Researcher: This site on dUTP diphosphatase mixes hydrophobic side chains with exposed backbone and charged groups, so a binder must cover greasy surface without stranding polar atoms. We start from a 90-residue minibinder.

The target sequence is: MQLKIKPVNESIKSLYMNHSTYHPGDSGIDLFITREITIPGNALSYIIDLGICCEALDDKQENVGYYLYPRSSMGKTPLRLSNSIGIIDSTYRGNIMAVVDNMSNNEYRLAVGNRLFQLCSADLKPITFDIVNSLSKTERGSGGIGSTGGTSA

The starting binder is: NNFDDNVDKFNQKDRENFVRAVSGTVKSLRGIEFEPDFQKELDKLLNKIEKTLREFKASGLSSKKLLREGRKLYKELRKLLVRYFIVIHQ

Modelled complex:
């Protein structure tokens, strides 16, 4: 699966241009925490904006759906995905977001560069990625996040 | 249901924890730009939650009525987010 990653700003772009944990042949691409976050104890459905927009292409260069999975490192934290697994539609062009519950009574802090999430294809085949300045338009997403095309119809 | 309506068992620490948890989730949502129709519906609910939290804080976290109302609104927020995020949109 070929993933196109559009970072929303230059600091996030730098994280992915210097992606320290990606290796050719990996079934998952780690996503980065992009700012300091403090998640209160017992918070439910806390939204983490990961600051990237994506699209995925199969071997026929057609857009496909893909998954947001936890990394194994999340098991060592009190955080859990509120939705267990994220399904990202082939036509979604908005910011990739993770929604988490904090199962602890204590707050949990995340730092820039922490890695709790990964993107995977449906069949876990190897993923490549490219950093891009624009994504393909969809009928759903012509007025999407990070692009103000002025949808007047 | 996962949100016990029995607020009589809530001590001061539980009430403080509730305020922090709800405030954290609200803050996380306010930092995100959504589709206009969803944003309008979300903002209405967040405004109610924030008003209820301000009034609850003004009561010294003592009002059982405001605590119960706040917990109901938080449950409504989870239902709204489930429809938007959990299965279909991401």
């Amino acid at each position: 699966m070929q993933l196109k990653i559009k970072p929303v700003n230059e600091s996030i772009k730098s994280l992915y241009m210097n992606h320290s944990t990606y290796h050719p042949g990996d079934s998952g691409i780690d996503l980065f925490i992009t700012r300091e976050i403090t998640i209160p104890g017992n918070a439910l459905s806390y939204i983490i904006d990961l600051g990237i927009c994506c699209e995925a292409l199969d071997d026929k260069q057609e857009n496909v759906g893909y998954y947001l999975y936890p990394r194994s490192s999340m098991g060592k934290t009190p955080l859990r995905l509120s939705n267990s697994i994220g399904i990202i539609d082939s036509t979604y062009r908005g910011n990739i977001m993770a929604v988490v519950d904090n199962m602890s009574n204590n707050e949990y802090r995340l730092a820039v560069g922490n890695r709790l999430f990964q993107l995977c294809s449906a069949d876990l085949k190897p993923i490549t990625f490219d950093i891009v300045n624009s994504l393909s338009k969809t009928e759903r997403g012509s007025g999407g996040i990070g692009s103000t095309g002025g949808t007047s119809a | 249901n996962n949100f016990d309506d029995n607020v009589d068992k809530f001590n001061q620490k539980d009430r403080e924890n509730f305020v922090r948890a709800v405030s954290g989730t609200v803050k996380s949502l306010r930092g995100i730009e959504f589709e206009p129709d969803f944003q309008k519906e979300l903002d209405k609910l967040l405004n109610k939650i924030e008003k209820t939290l301000r009034e609850f804080k003004a009561s010294g976290l003592s009002s059982k009525k405001l605590l119960r109302e706040g917990r109901k609104l938080y449950k409504e927020l989870r239902k709204l987010l489930v429809r938007y995020f959990i299965v279909i949109h991401q």

Modeller: The structures are computed, and each change in binding reflects how a prediction model rates that variant's interface, with nothing measured. Each trial alters the binder and is compared with the reference, the best design so far.

Researcher: The first replacement is N17R, in helix 2, where the asparagine only grazes target N42. What happens?

Modeller: Predicted binding is stronger, and this becomes the reference. R17 rests against target N105, probably because its longer side chain reaches that loop. Binder A21, E35 and H89 also gain contacts, while binder I32 loses target D49.

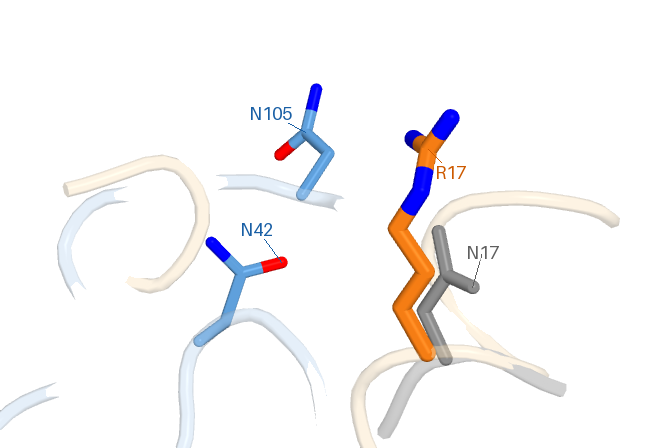
N17R near target N42 and N105, with the old side chain gray, the new one orange and target residues blue. These views use one predicted model apiece and draw its polar contacts as dashes; the discussion ignores those that don't recur across predictions.

Researcher: What about R17K with I88Y? R17 meets target N105, and binder I88, in the terminal loop, lies against target Y92 and I145.

Modeller: The pair is far less likely to bind, by the model, and is dropped. No reliable pose emerges, so contacts cannot tell us which replacement is responsible.

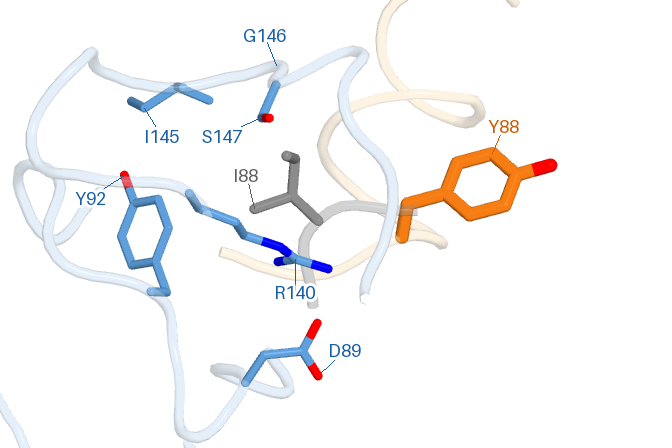
I88Y laid onto the reference pose, near target D89, Y92 and I145.

Researcher: Next come S28M and H89T. S28, in helix 2, nestles against target Y46 and I47 and hydrogen-bonds to the I47 backbone. Loop residue H89 touches target I87 and I88, bonding to the backbone of the former.

Modeller: Predicted binding is much weaker, so the reference stays. The binder's placement is uncertain. Methionine lacks serine's hydroxyl, a plausible cost, but H89T may also contribute.

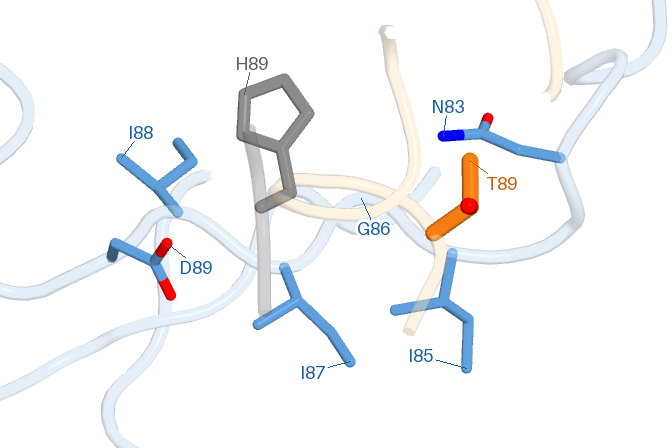
H89T laid onto the reference pose, near target I87, I88 and D89.

Researcher: And if S28M comes with R20D? R20, also in helix 2, just brushes target P40.

Modeller: This too is predicted to diminish binding greatly and is discarded, with no dependable pose. Suspicion falls on the shared S28M, although neither trial isolates it.

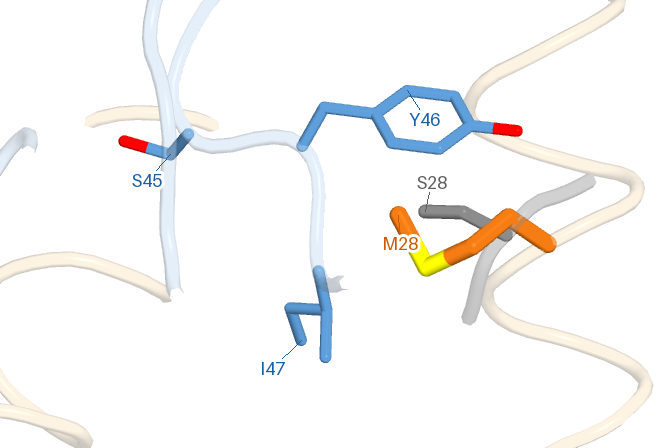
S28M beside target S45, Y46 and I47.

Researcher: I32Y alters the loop after helix 2, where isoleucine sits on target strand residues I47 and M97. How does it fare?

Modeller: By the model, it is far less likely to bind, so I32 stays. There is no trustworthy pose to inspect, but a large ring with a polar tip may fit this hydrophobic patch poorly.

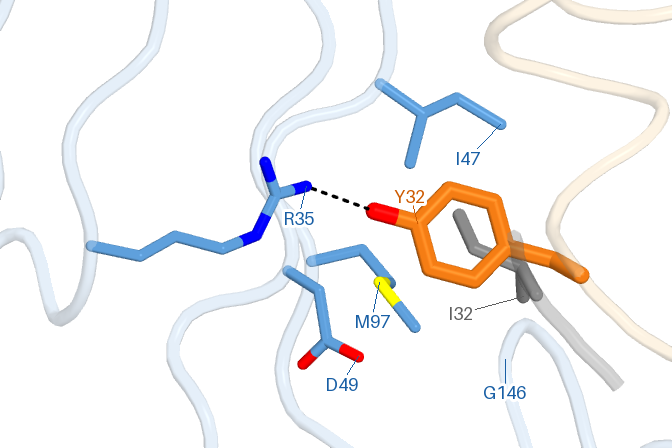
I32Y among target R35, I47, D49 and M97.

Researcher: Now A21E joins S28M. In helix 2, A21 lies against target N42 and A43, while S28 holds the target's I47 backbone.

Modeller: Together they are predicted to impair binding severely, and neither is kept. The model cannot place this binder confidently. Glutamate might crowd the target loop, but S28M could account for the loss by itself.

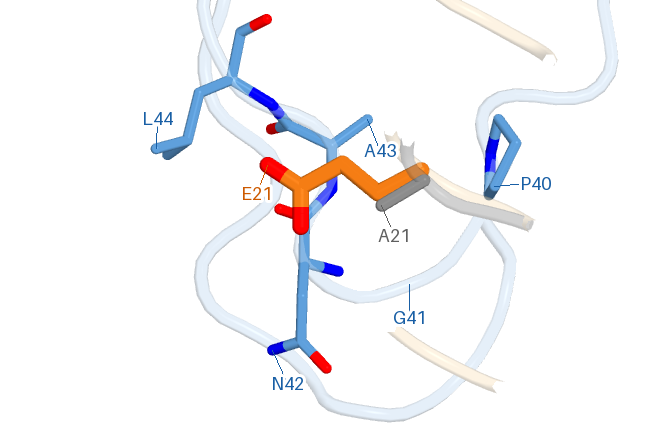
A21E laid onto the reference pose, beside target N42, A43 and L44.

Researcher: What does I86T do? This helix 4 isoleucine has no consistent target contact in the reference.

Modeller: It is predicted to improve binding and is carried forward. T86 lightly touches target N83 and I87. Binder R17 gains target N42, while binder E35 loses a backbone hydrogen bond to target I145. A smaller, more polar residue may suit this spot, though such faint contacts explain little.

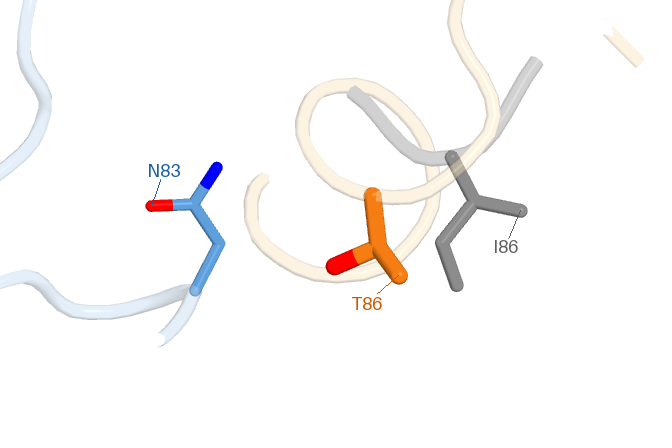
I86T next to target N83.

Researcher: Also in helix 4 are R78H and R83D. R78 leans on target L44 and forms a salt bridge with target D101, whereas R83 has no regular partner.

Modeller: The model makes this variant more likely to bind, and both replacements enter the reference. H78 keeps L44 and trades the salt bridge for a hydrogen bond to target S45. D83 has no steady contact. The compact ring may fit the loop better, but the shift in overall charge could matter too.

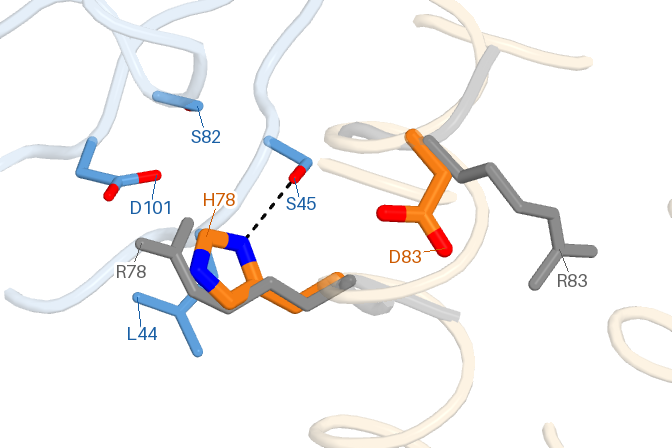
R78H and R83D with target L44, S45, S82 and D101.

Researcher: E35D shortens a loop residue that skims target I145 and S147. Does that register?

Modeller: Predicted binding is about the same, and the reference keeps E35. D35 loses those light contacts, which suggests they contribute little.

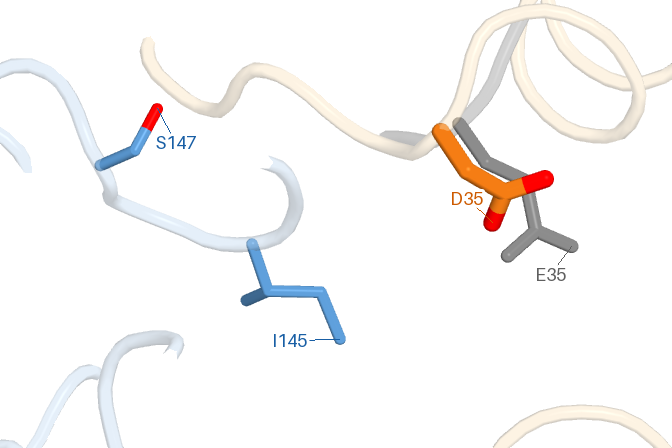
E35D near target I145 and S147.

Researcher: And R20A, removing the helix 2 arginine that brushes target P40?

Modeller: The variant is about as likely to bind, by the model, and is not adopted. Alanine still grazes P40, so the long, charged side chain seems dispensable.

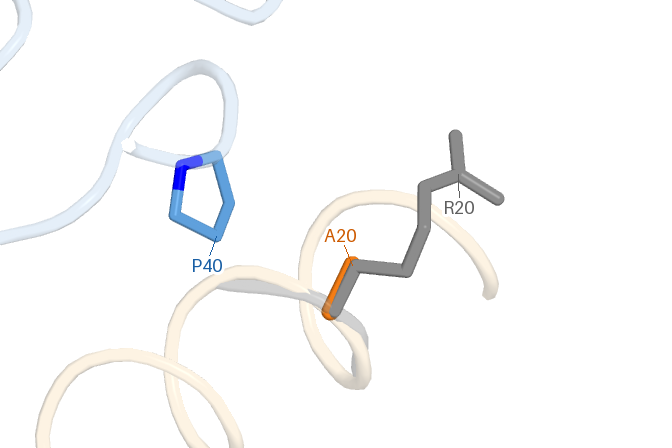
R20A beside target P40.

Researcher: The next trial pairs L29S and G31E in helix 2. L29 rests on target I47, and G31 has no lasting contact.

Modeller: The pair is predicted to boost binding and becomes the reference. E31 forms a salt bridge with target R35. S29 now only skims I47, but binder L81 picks up that residue and binder I32 regains target D49. The charge pair is an appealing explanation, although the replacements are not separated.

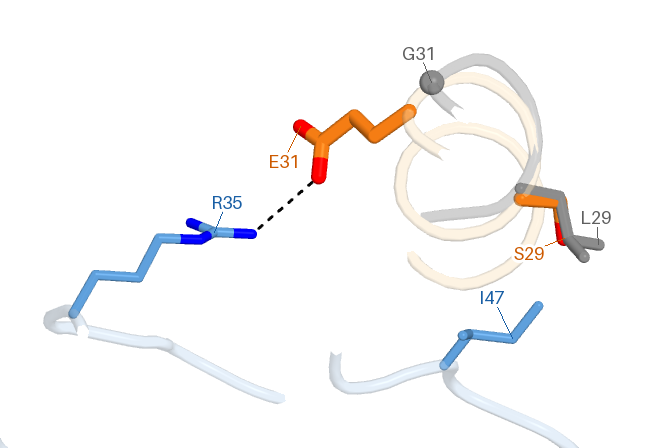
L29S and G31E with target R35 and I47.

Researcher: What of S28Y with S29M? S28 still contacts target Y46 and bonds to the target's I47 backbone, while S29 lightly touches I47.

Modeller: Predicted binding is far weaker, so both serines remain. No convincing pose is found. Every variant that enlarges position 28 fares badly, consistent with a tight space that needs a small hydrogen-bonding residue, though each carries a second replacement.

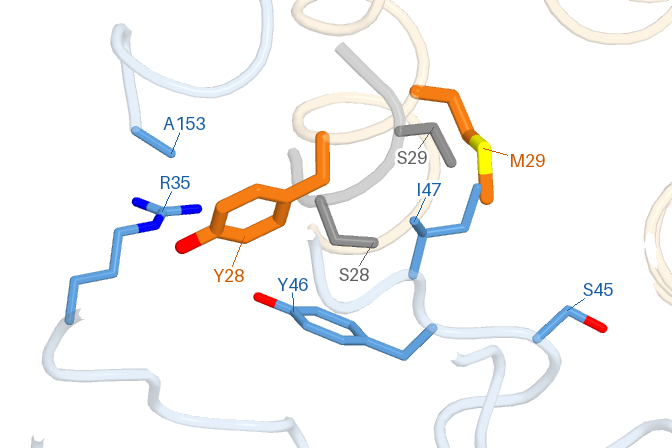
S28Y and S29M near target R35, Y46 and I47.

Researcher: D37K reverses a charge in helix 3, at a position without a stable target contact.

Modeller: Predicted binding is essentially unchanged, and D37 stays. Lysine finds no steady partner either, which probably explains the indifference.

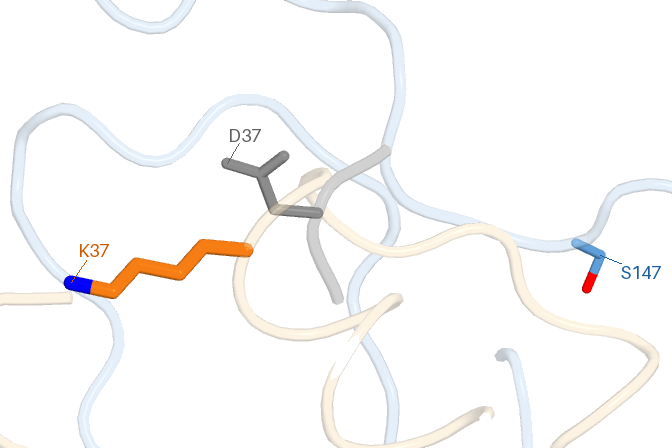
D37K with target S147.

Researcher: How about G24N and V87S? G24, in helix 2, is in faint contact with target P40 and Y46, as loop residue V87 is with target I87.

Modeller: They are predicted to diminish binding and are left behind. N24 presses on P40, S87 loses its contact, and the pose shifts. Binder F34 and Y84 reach target I145, but binder T25 and V82 lose their packing on target S45 and N83, respectively. Added bulk at 24 may displace the helix, though V87S cannot be excluded.

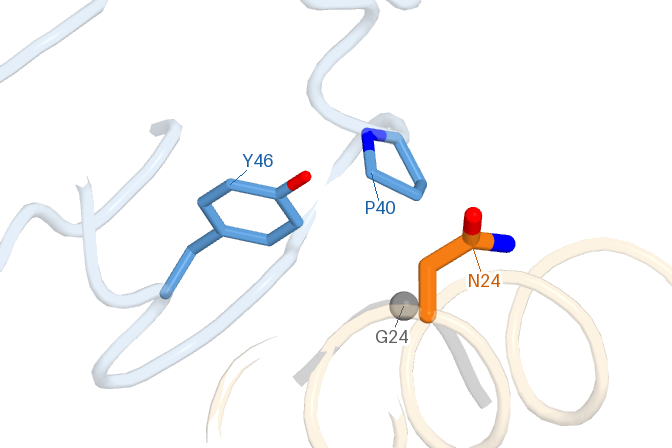
G24N beside target P40 and Y46.

Researcher: R20E puts a negative charge where arginine grazes target P40. What follows?

Modeller: There is little change in predicted binding, and the reference stands. E20 still brushes P40, while binder A21 loses target A43. Tolerance of both alanine and glutamate suggests that S28M was the trouble in the earlier pairing with R20D.

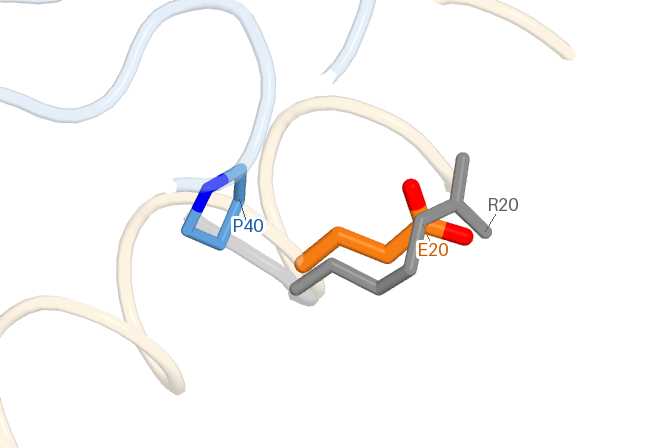
R20E beside target P40.

Researcher: Then there is R17Q. The arginine now lies against target N42 and N105 and hydrogen-bonds to the N105 backbone.

Modeller: By the model, binding is about equally likely, so R17 is retained. Q17 contacts target G41 and bonds to its backbone, while binder A21 loses target A43. One backbone bond may compensate for the other, so a positive charge seems unnecessary here.

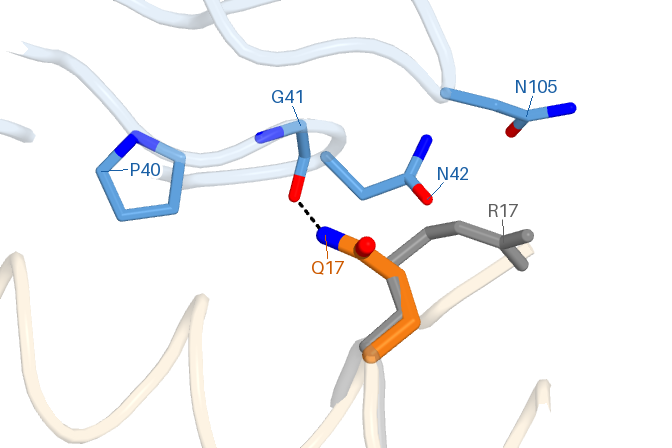
R17Q among target P40, G41, N42 and N105.

Researcher: Consider T25V with I32L. T25, in helix 2, touches target S45 and hydrogen-bonds to the target's L44 backbone. I32 covers target I47, D49 and M97.

Modeller: These are predicted to impair binding greatly, and neither is kept. L32 has the same partners as before. V25 meets target A43, S45 and Y46 but cannot make the hydrogen bond, and binder A21 loses A43. Valine is nearly threonine's shape, so the missing hydroxyl is the likeliest cause, though it is not isolated.

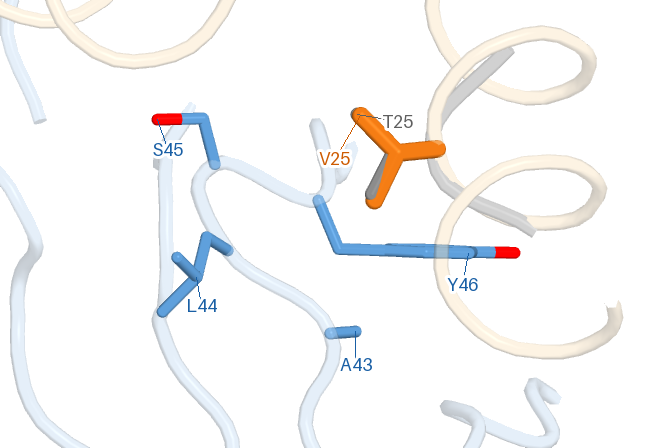
T25V with target A43, L44, S45 and Y46.

Researcher: What happens with D4L and I88M? D4, in helix 1, has no steady contact, and binder I88 now only brushes target I87.

Modeller: Predicted binding is stronger, and both are kept. L4 grazes target L44. M88 settles against target I88 and Y92 and makes backbone-to-backbone hydrogen bonds with target I87 and D89. Binder H89 gains target D89, while binder A21 and F85 lose target A43 and N83, respectively. Flexible methionine may let the tail align with the target strand, although L4 could share the credit.

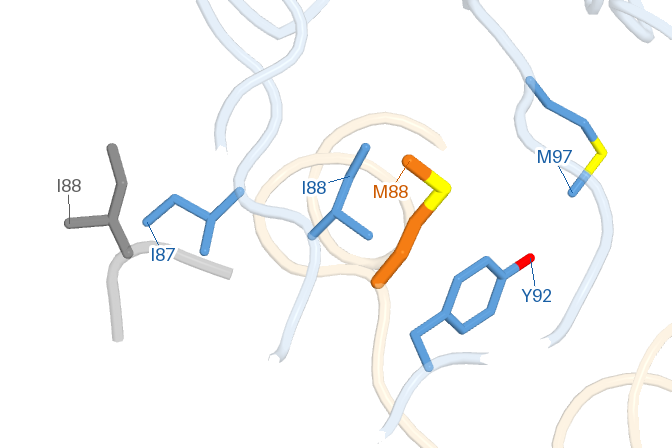
I88M, with the earlier binder laid onto the new pose, near target I87, I88, Y92 and M97.

Researcher: Which design ranks highest overall?

Modeller: That last variant, which by the model is far more likely to bind than the start and has a confidently predicted interface. It carries D4L, N17R, L29S, G31E, R78H, R83D, I86T and I88M.

Its sequence is: NNFLDNVDKFNQKDRERFVRAVSGTVKSSREIEFEPDFQKELDKLLNKIEKTLREFKASGLSSKKLLREGRKLYKELHKLLVDYFTVMHQ

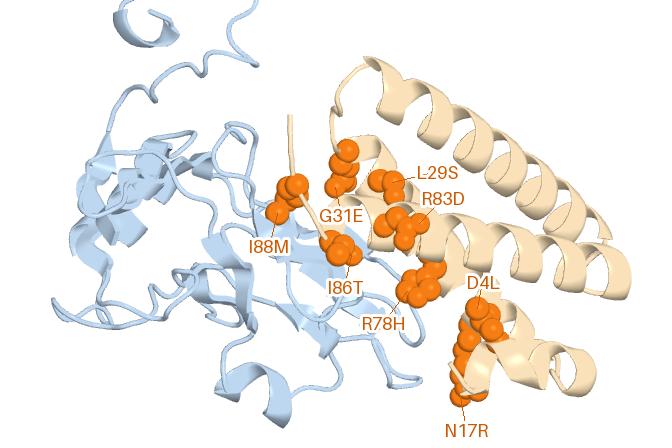
The final complex, with the target pale blue, the binder pale orange and side chains that differ from the start as orange spheres.

Researcher: So what does this target want from a binder?

Modeller: The predictions favor small hydroxyl side chains at binder positions 25 and 28, bonding to the backbone of target L44 and I47. Beside them, binder I32, L81 and F85 cover the hydrophobic patch around target I47 and M97, while binder Y74 and H78 offer rings and hydrogen bonds to target L44 and S45.

At the edges, they favor a long polar residue at binder position 17 and threonine at 86. Glutamate at 31, facing target R35, and methionine at 88, in a tail paired with the target backbone, also look useful, though each arrives with another replacement. Binder positions 20, 35 and 37 tolerate the single replacements tried. The predictions argue against tyrosine at 32 and, with less certain attribution, against extra bulk at 24 or 28 or losing the hydroxyl at 25.